# Design review: a minibinder against primosomal replication protein N

The target was primosomal replication protein N.

Target sequence: MPPEDKPGNLTQLSGRLLERGALRRTPAGIPVLEFLLAHVSTQVEADVERKVECEMACVAMGRPAQVLLAAKPGDGIRVAGFLAARSLKRRSPILHVNTVEFVEGTENGIQAEK

Starting binder sequence: GVEELDEGFLSPLLAAARLWSYAEEALERVEREGREEEARRLRELMERFRRAEAEAMAAGPGGAAYTSRAFVEAAEELKRLVKRILSE

Predicted complex (target, then binder):
Amino acid sequence: MPPEDKPGNLTQLSGRLLERGALRRTPAGIPVLEFLLAHVSTQVEADVERKVECEMACVAMGRPAQVLLAAKPGDGIRVAGFLAARSLKRRSPILHVNTVEFVEGTENGIQAEK
Amino acid sequence: GVEELDEGFLSPLLAAARLWSYAEEALERVEREGREEEARRLRELMERFRRAEAEAMAAGPGGAAYTSRAFVEAAEELKRLVKRILSE
Repeated sequence: MPPEDKPGNLTQLSGRLLERGALRRTPAGIPVLEFLLAHVSTQVEADVERKVECEMACVAMGRPAQVLLAAKPGDGIRVAGFLAARSLKRRSPILHVNTVEFVEGTENGIQAEK
Repeated sequence: GVEELDEGFLSPLLAAARLWSYAEEALERVEREGREEEARRLRELMERFRRAEAEAMAAGPGGAAYTSRAFVEAAEELKRLVKRILSE
């Protein structure tokens, strides 16, 4: 049975790696890496152009966390994943990253799509 | 700090990774300080938590792995000891 379209929760964001936390692992060894992504762009909103910026709290687990171990502060990356509340006490979203692509720079910015 | 263990992270893997990290820190401290009974208890709770997660992972995608009583209880008991050690 093919999946139907589910309620949307796909967020893509490009930015610079501002902070990368220490690698942690669950007891079973699943890598978990928290990081902060600094985004700056120009967007059009109601026909008005404006700069937007934000710092997005992100977390990667498993393979995406392993990929991000090669990242350095200031690296440009493109991420995709889903937003979820951080905690019961802090309802602001954290971006759970499923895919990571490095941009700008040959060592980290080349990702094989196939 | 260790007080973030009370935050109520909604991601079970994030919560587990943070708790494990503090547990390792607590264990290093009590071993360094020669607190043998606490080290033994902490290792026991850490092993229970590791086993609970492994069982949750083995249950597969259809299980309620990280909301199971076994997992939650192991995590809470470990959390209490870790917080006590690291808050001293």

All structures and binding outcomes described here were computed, and none was measured.

## Trial 1: A17L+R18E+F49D

The combination A17L+R18E+F49D was expected to reduce affinity sharply, so the starting design remained the parent sequence, the one on which changes were made. Originally, binder A17 in helix 2 lay against target T26 and V32, binder R18 formed a salt bridge with target E34, and binder F49 in helix 3 rested on target P27. The variant could not be placed reliably on the target. Crowding at position 17, an acid facing target E34 and a charge replacing an aromatic ring were all plausible causes, but the trial did not separate them.

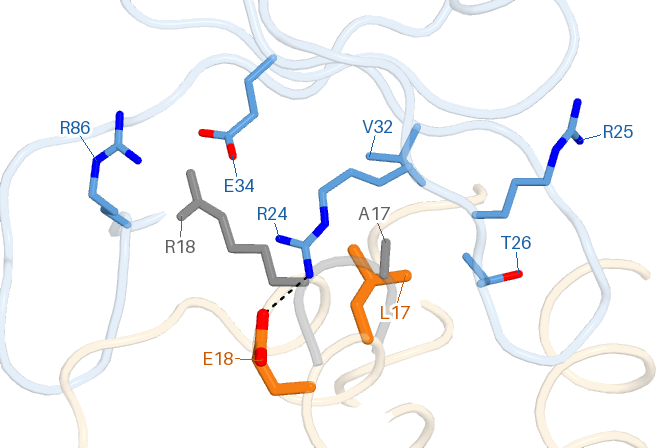
Binder changes A17L and R18E are shown with target R24, R25, T26, V32, E34 and R86, with old side chains gray, new ones orange and target residues blue. Dashes in these pictures mark polar contacts in a single prediction; only those that persist from model to model count as bonds in the text.

## Trial 2: M57L

With M57L, in helix 3, predicted affinity increased, and the variant became the parent sequence. The methionine had leaned on target I30, whereas the leucine only grazed target A28 and I30. Binder L13 also lost its contact with target T26. These lighter contacts did not explain the gain.

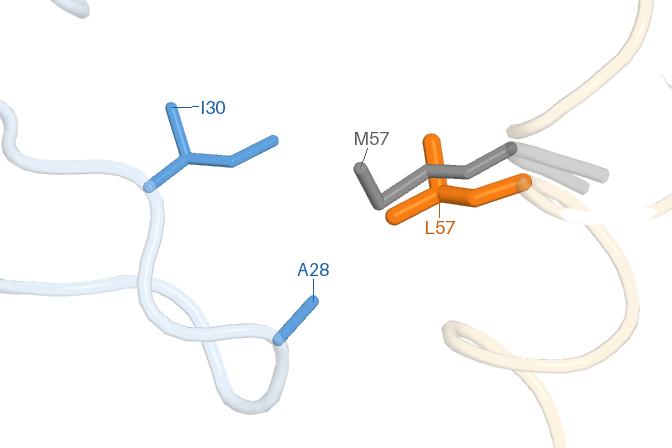
Binder change M57L is shown beside target A28 and I30.

## Trial 3: L14K

L14K left predicted affinity about the same and was not kept. The leucine, in helix 2, had rested against target E34. The lysine brushed target V32, E34, M61, R86 and I94 without forming a salt bridge, so its charge apparently found no steady partner. Elsewhere, binder L10 lost contact with target A85, while binder R18 was no longer near the like charge of target R86.

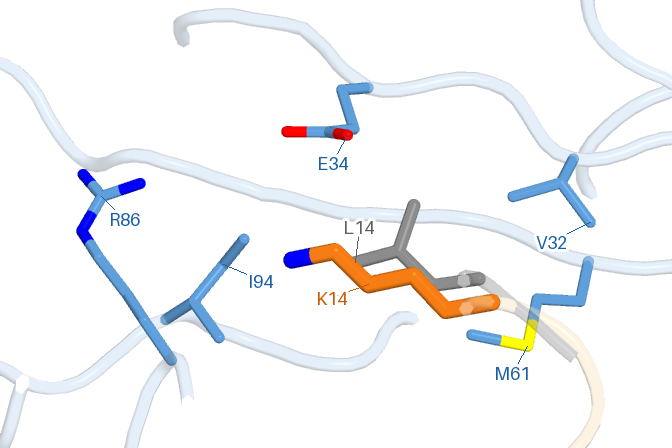
Binder change L14K is shown among target V32, E34, M61, R86 and I94.

## Trial 4: L13M

The helix 2 change L13M was expected neither to help nor to hurt, and the parent sequence kept its leucine. Both side chains lay against target I30 and M61. Leucine and methionine are nonpolar and similar in volume, which probably let either cover this hydrophobic patch.

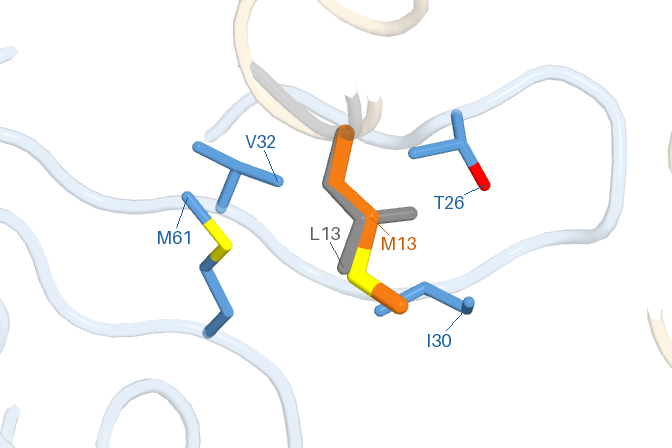
Binder change L13M is shown with target T26, I30, V32 and M61.

## Trial 5: A17I

After A17I, predicted affinity decreased steeply, and the change was dropped. The alanine's methyl group had fitted against target R24, T26 and V32, whereas the isoleucine variant had no dependable bound arrangement. Helix 2 probably ran too close to the target's strands here to admit a larger, branched side chain. That reading also fitted trial 1, which included leucine at this position.

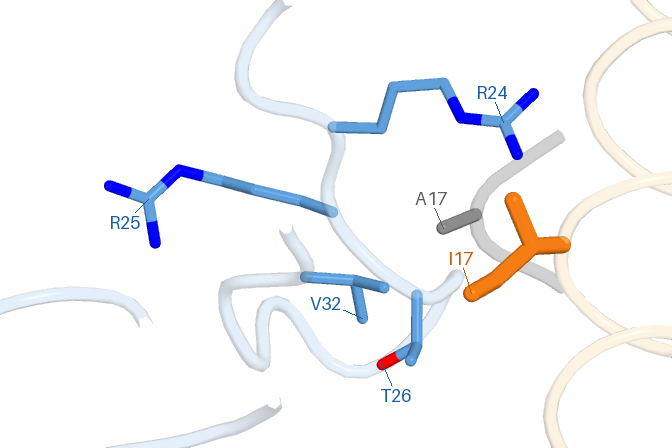
Binder change A17I is shown facing target R24, R25, T26 and V32.

## Trial 6: R18K

R18K was expected to enhance affinity and was carried forward. Like the arginine, the lysine formed a salt bridge with target E34, touched target R24, and sat near the positive charges of target R24 and R86. The one new contact was a backbone hydrogen bond between binder E7 and target K89. A smaller cationic group may have fitted better among the target's arginines, although the unchanged local contacts did not establish this.

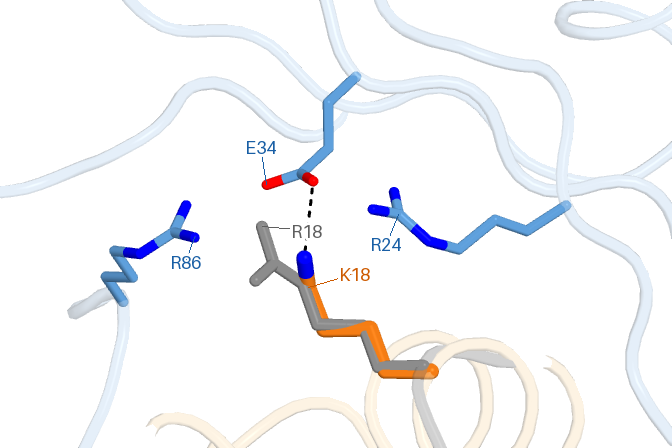
Binder change R18K is shown with target R24, E34 and R86.

## Trial 7: G62L

G62L made no appreciable difference to predicted affinity, and the parent sequence stayed as it was. Neither glycine nor leucine at this helix 4 position held a persistent contact with the target. There appeared to be room for the added side chain, but no evident benefit from it.

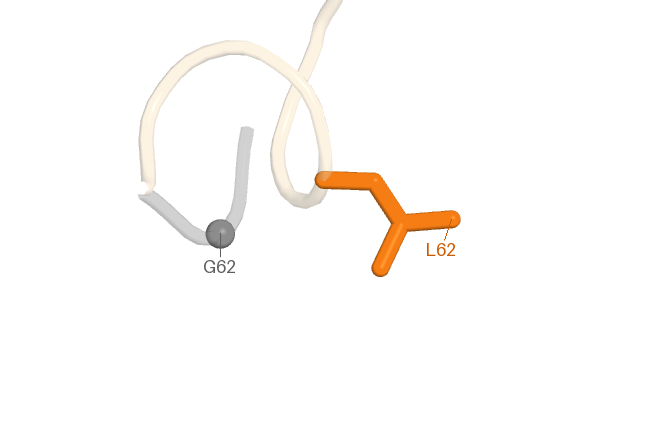
Binder change G62L is shown with the old binder laid onto the new pose and no target residue near enough to draw.

## Trial 8: L14W+F49M+G62L

Together, L14W+F49M+G62L were expected to help, and all three entered the parent sequence. Where binder L14 had rested only on target E34, the tryptophan spread across target V32, E34, V59, M61, I94 and H96 and hydrogen-bonded to E34. Binder M49 preserved the contact with target P27, and binder L62 had no stable partner. In the binder's loop, F9 gained contact with target S87, while L10 lost its contacts with target A85 and S87 and its backbone hydrogen bond to target R86.

An indole offers a broad nonpolar face and a hydrogen-bond donor, a plausible match for a largely hydrophobic surface bordered by an acid. L14W was never tried alone, however, so the gain could be assigned only to the combination.

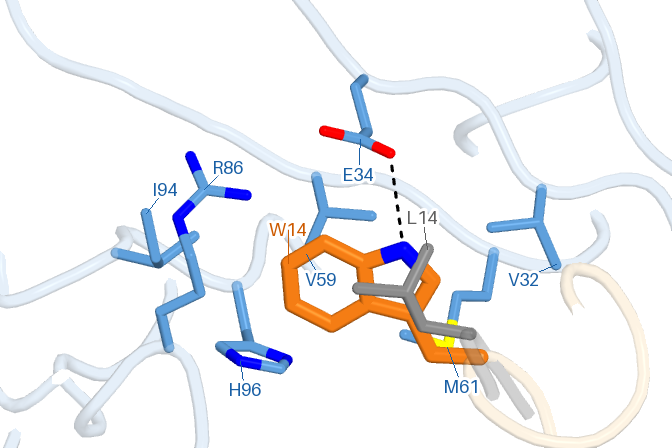
Binder change L14W is shown among target V32, E34, V59, M61, R86, I94 and H96.

## Trial 9: E7D

With E7D, in the loop after helix 1, predicted affinity was essentially unchanged, and the glutamate was retained. The shorter aspartate gave up a hydrogen bond to target S87, along with the salt bridge and packing against target R90. Backbone hydrogen bonds to target S87, L88 and K89 survived, suggesting that the main chain mattered more here than the reach of the acid.

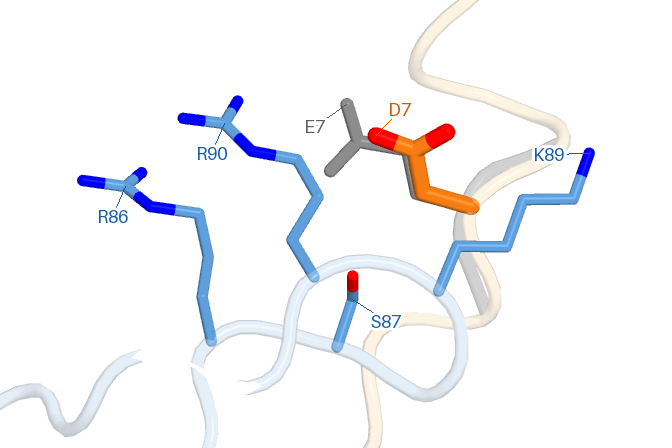
Binder change E7D is shown beside target R86, S87, K89 and R90.

## Trial 10: L57M

L57M, which restored the starting residue, was expected to enhance affinity and was adopted. The leucine had only skimmed target A28 and I30; the methionine settled against I30, and binder L13 regained contact with target T26. Trial 2 had favored the opposite exchange despite losing those same contacts, so packing alone could not explain both outcomes. The preference may have depended on the intervening changes at binder positions 14, 18, 49 and 62.

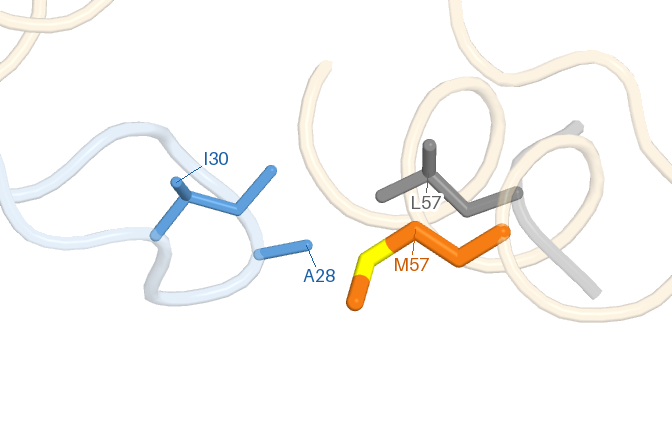
Binder change L57M is shown with target A28 and I30.

## Trial 11: D6L

The helix 1 change D6L was expected to hurt and was set aside. Binder D6 had made a backbone hydrogen bond to target K89, but the leucine made no lasting contact. Binder E7 lost its backbone bonds to target S87 and K89, though it gained packing against S87. Binder F9 parted from target R86, and binder K18 came near that arginine's positive charge. The aspartate probably helped hold this stretch against the target's basic loop.

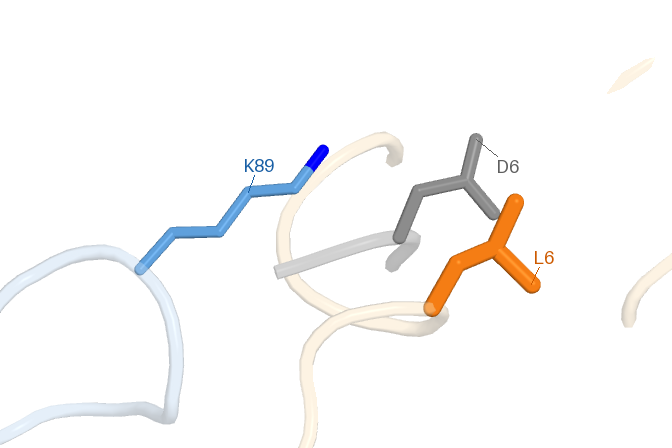
Binder change D6L is shown next to target K89.

## Trial 12: Y66A

When Y66A was introduced in helix 4, predicted affinity decreased, so the tyrosine stayed. It had made only glancing contact with target I30, and the alanine made no steady contact at all. Binder L62, which by now lay against target I30 in the parent sequence, lost that contact too. The aromatic ring may have mattered mainly by supporting its neighbors in the binder.

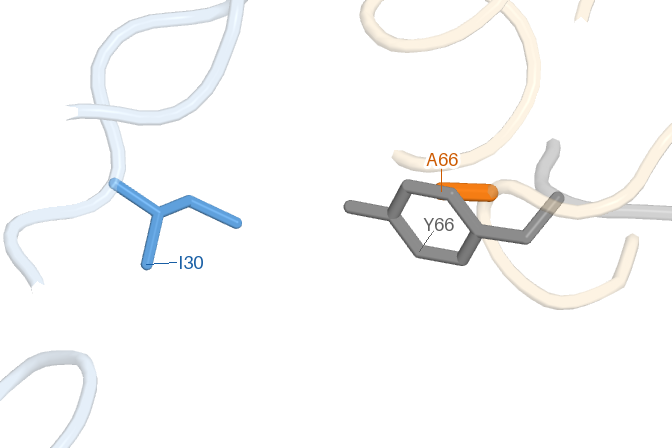
Binder change Y66A is shown with target I30.

## Trial 13: A16W

A16W was expected to reduce affinity greatly and was not carried forward. The alanine, in helix 2, had lightly touched target T26 and P27, while the much larger tryptophan only grazed P27. So small a contact difference did not account for the size of the loss. One possibility was that the indole disturbed the packing of the binder's own helices.

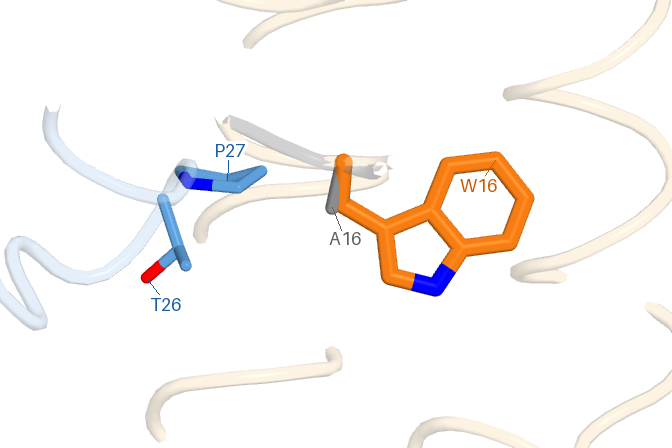
Binder change A16W is shown near target T26 and P27.

## Trial 14: Y66I

For Y66I, predicted affinity decreased, and the parent sequence again kept its tyrosine. The faint contact with target I30 disappeared, with no other contact lost. Since both alanine and isoleucine fell short, nonpolar character alone seemed insufficient. The tyrosine's shape or hydroxyl may have served a structural role that the target contacts did not reveal.

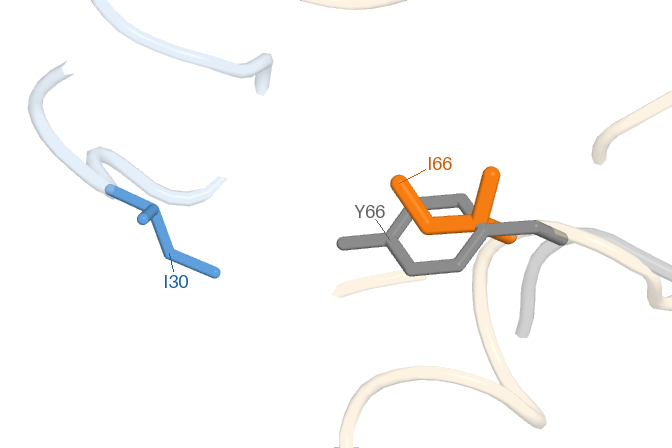
Binder change Y66I is shown beside target I30.

## Trial 15: E7D

E7D, repeated on the parent sequence that now carried M57, was expected to have little effect on affinity and was not adopted. This time the aspartate kept the salt bridge with target R90 and added packing against target K89. One hydrogen bond to target S87 disappeared, as did the bond from binder D6 to target K89. As in trial 9, position 7 kept its backbone bonds to target S87, L88 and K89, which probably explained why either acid served.

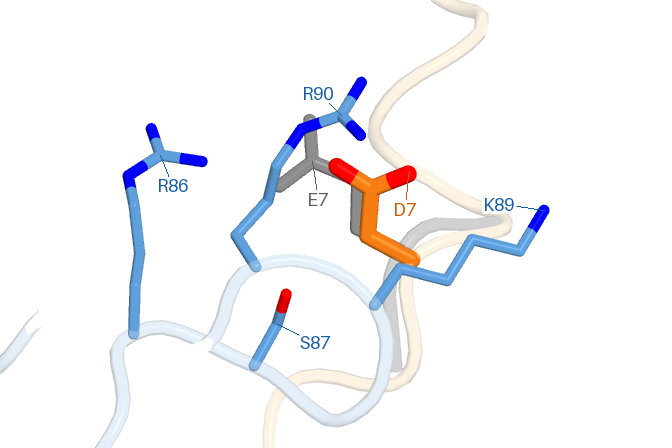
Binder change E7D is shown with target R86, S87, K89 and R90.

## Trial 16: F9W+S11N+W14R

The triple change F9W+S11N+W14R was expected to reduce affinity and was discarded. In the binder's loop, W9 touched target R86 and S87 as the phenylalanine had, and N11 met target M61 and H96 more closely than the serine had. Binder R14 formed a salt bridge with target E34 and still reached target V59 and M61, but lost target V32, I94 and H96. It also hydrogen-bonded to the backbone of target R86, close to that residue's like charge.

Binder E7 gained packing against target S87 but lost backbone bonds to target S87 and L88. Reduced hydrophobic coverage, charge repulsion or looser loop pairing could each have contributed, and no single change could be blamed.

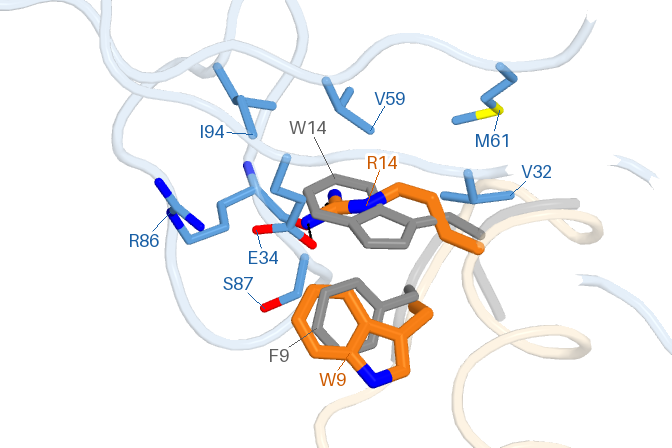
Binder changes W14R and F9W are shown with target V32, E34, V59, M61, R86, S87 and I94.

## Trial 17: E4F+E7G+F9L

With E4F+E7G+F9L, predicted affinity decreased sharply, and none of the changes was kept. Binder position 4, in helix 1, lost a marginal contact with target R24, and binder L9 held target R86 but not S87. Binder G7 retained none of the glutamate's bonds to target S87, L88, K89 and R90, and binder D6 also let go of target K89. Glycine's flexibility may have unsettled the loop, although its effect was not isolated from the other two changes.

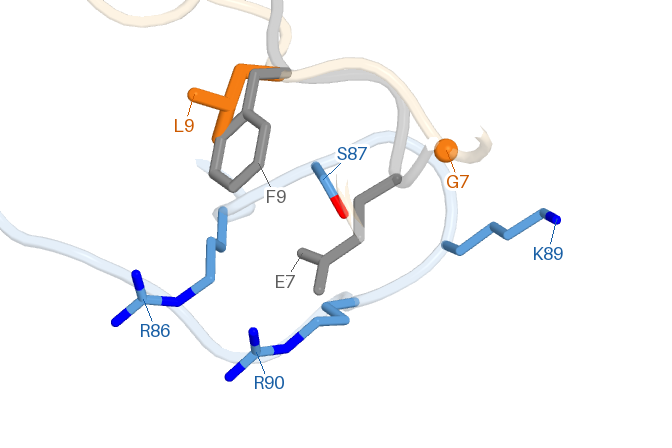
Binder changes E7G and F9L are shown alongside target R86, S87, K89 and R90.

## Trial 18: E53F

E53F, in helix 3, was expected to hurt severely and was rejected. The glutamate had hydrogen-bonded to target T26 and to the backbone of target A28. The phenylalanine lay against target T26, P27 and A28 but could form neither bond. Binder E7 also lost a hydrogen bond to target S87, and binder L13 lost contact with target I30. Added nonpolar contact apparently could not replace the carboxylate's polar anchoring.

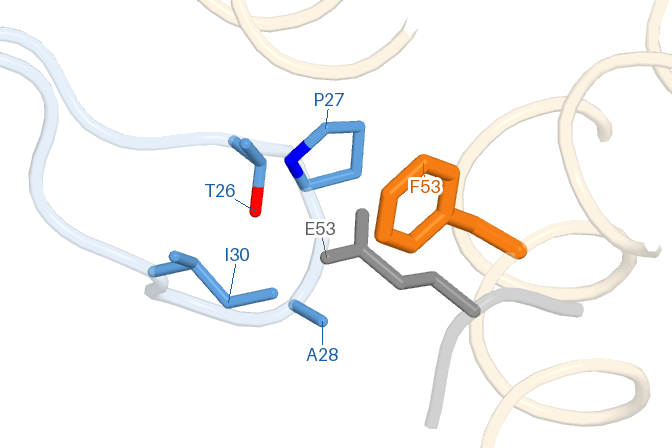
Binder change E53F is shown facing target T26, P27, A28 and I30.

## Trial 19: E53M

E53M brought a large decrease in predicted affinity, and the parent sequence was left intact. The methionine still touched target A28, but both hydrogen bonds were gone. Contacts of binder W14 with target V32 and of binder L62 with target I30 were lost as well. A flexible side chain and a rigid ring had both fared poorly, pointing to the missing hydrogen bonds as the likely shared cause.

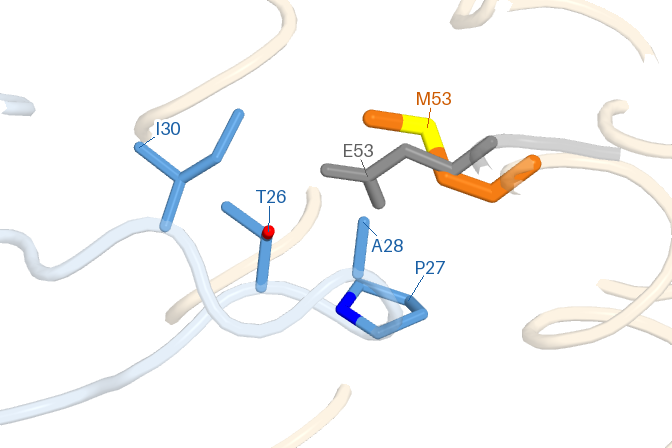
Binder change E53M is shown with target T26, P27, A28 and I30.

## The resulting design and what the predictions favored

The best design was the parent sequence established in trial 10. It differed from the start by L14W+R18K+F49M+G62L, its predicted affinity was far higher, and its interface was modelled with confidence.

Final binder sequence: GVEELDEGFLSPLWAAAKLWSYAEEALERVEREGREEEARRLRELMERMRRAEAEAMAAGPLGAAYTSRAFVEAAEELKRLVKRILSE

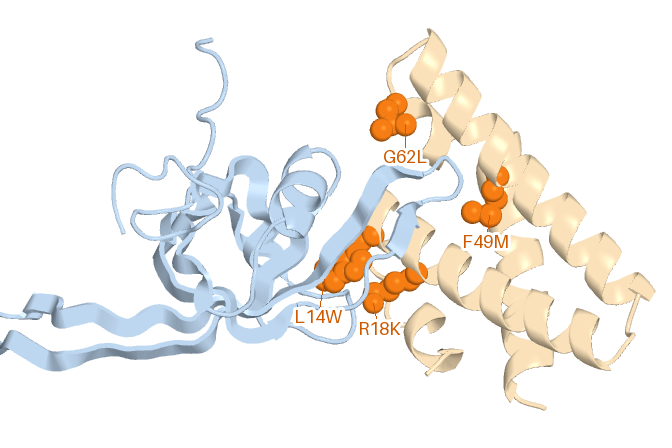
The whole final complex is shown with the target pale blue, the binder pale orange and the side chains that differ from the start as orange spheres.

Against the target's strands, the predictions favored a closely fitted helix 2. Binder position 13 accepted leucine or methionine over target I30 and M61. Tryptophan at binder position 14 covered the patch around target V32, V59, M61 and I94 while bonding to target E34, although its support came only from combined changes. Binder positions 16 and 17 favored alanine over the bulkier residues tried, and position 18 favored lysine over arginine for pairing with target E34.

Around target T26 to I30, the clearest preference was for binder E53, with its hydrogen bonds to target T26 and the A28 backbone. Binder W20, M49 and R50 lay against target P27, and binder M57 and L62 against target I30. The choice between methionine and leucine at position 57 depended on the rest of the binder, and tyrosine was preferred at position 66 despite little direct contact.

Along the target's basic loop, R86 to R90, the predictions favored backbone hydrogen bonding from binder residues 6 to 8, with aspartate at 6 and either acid at 7, followed by the nonpolar F9 and L10. Overall, they argued against changes that loosened this loop pairing, added bulk at binder positions 16 or 17, removed the ring of binder Y66, or put a nonpolar residue in place of binder E53.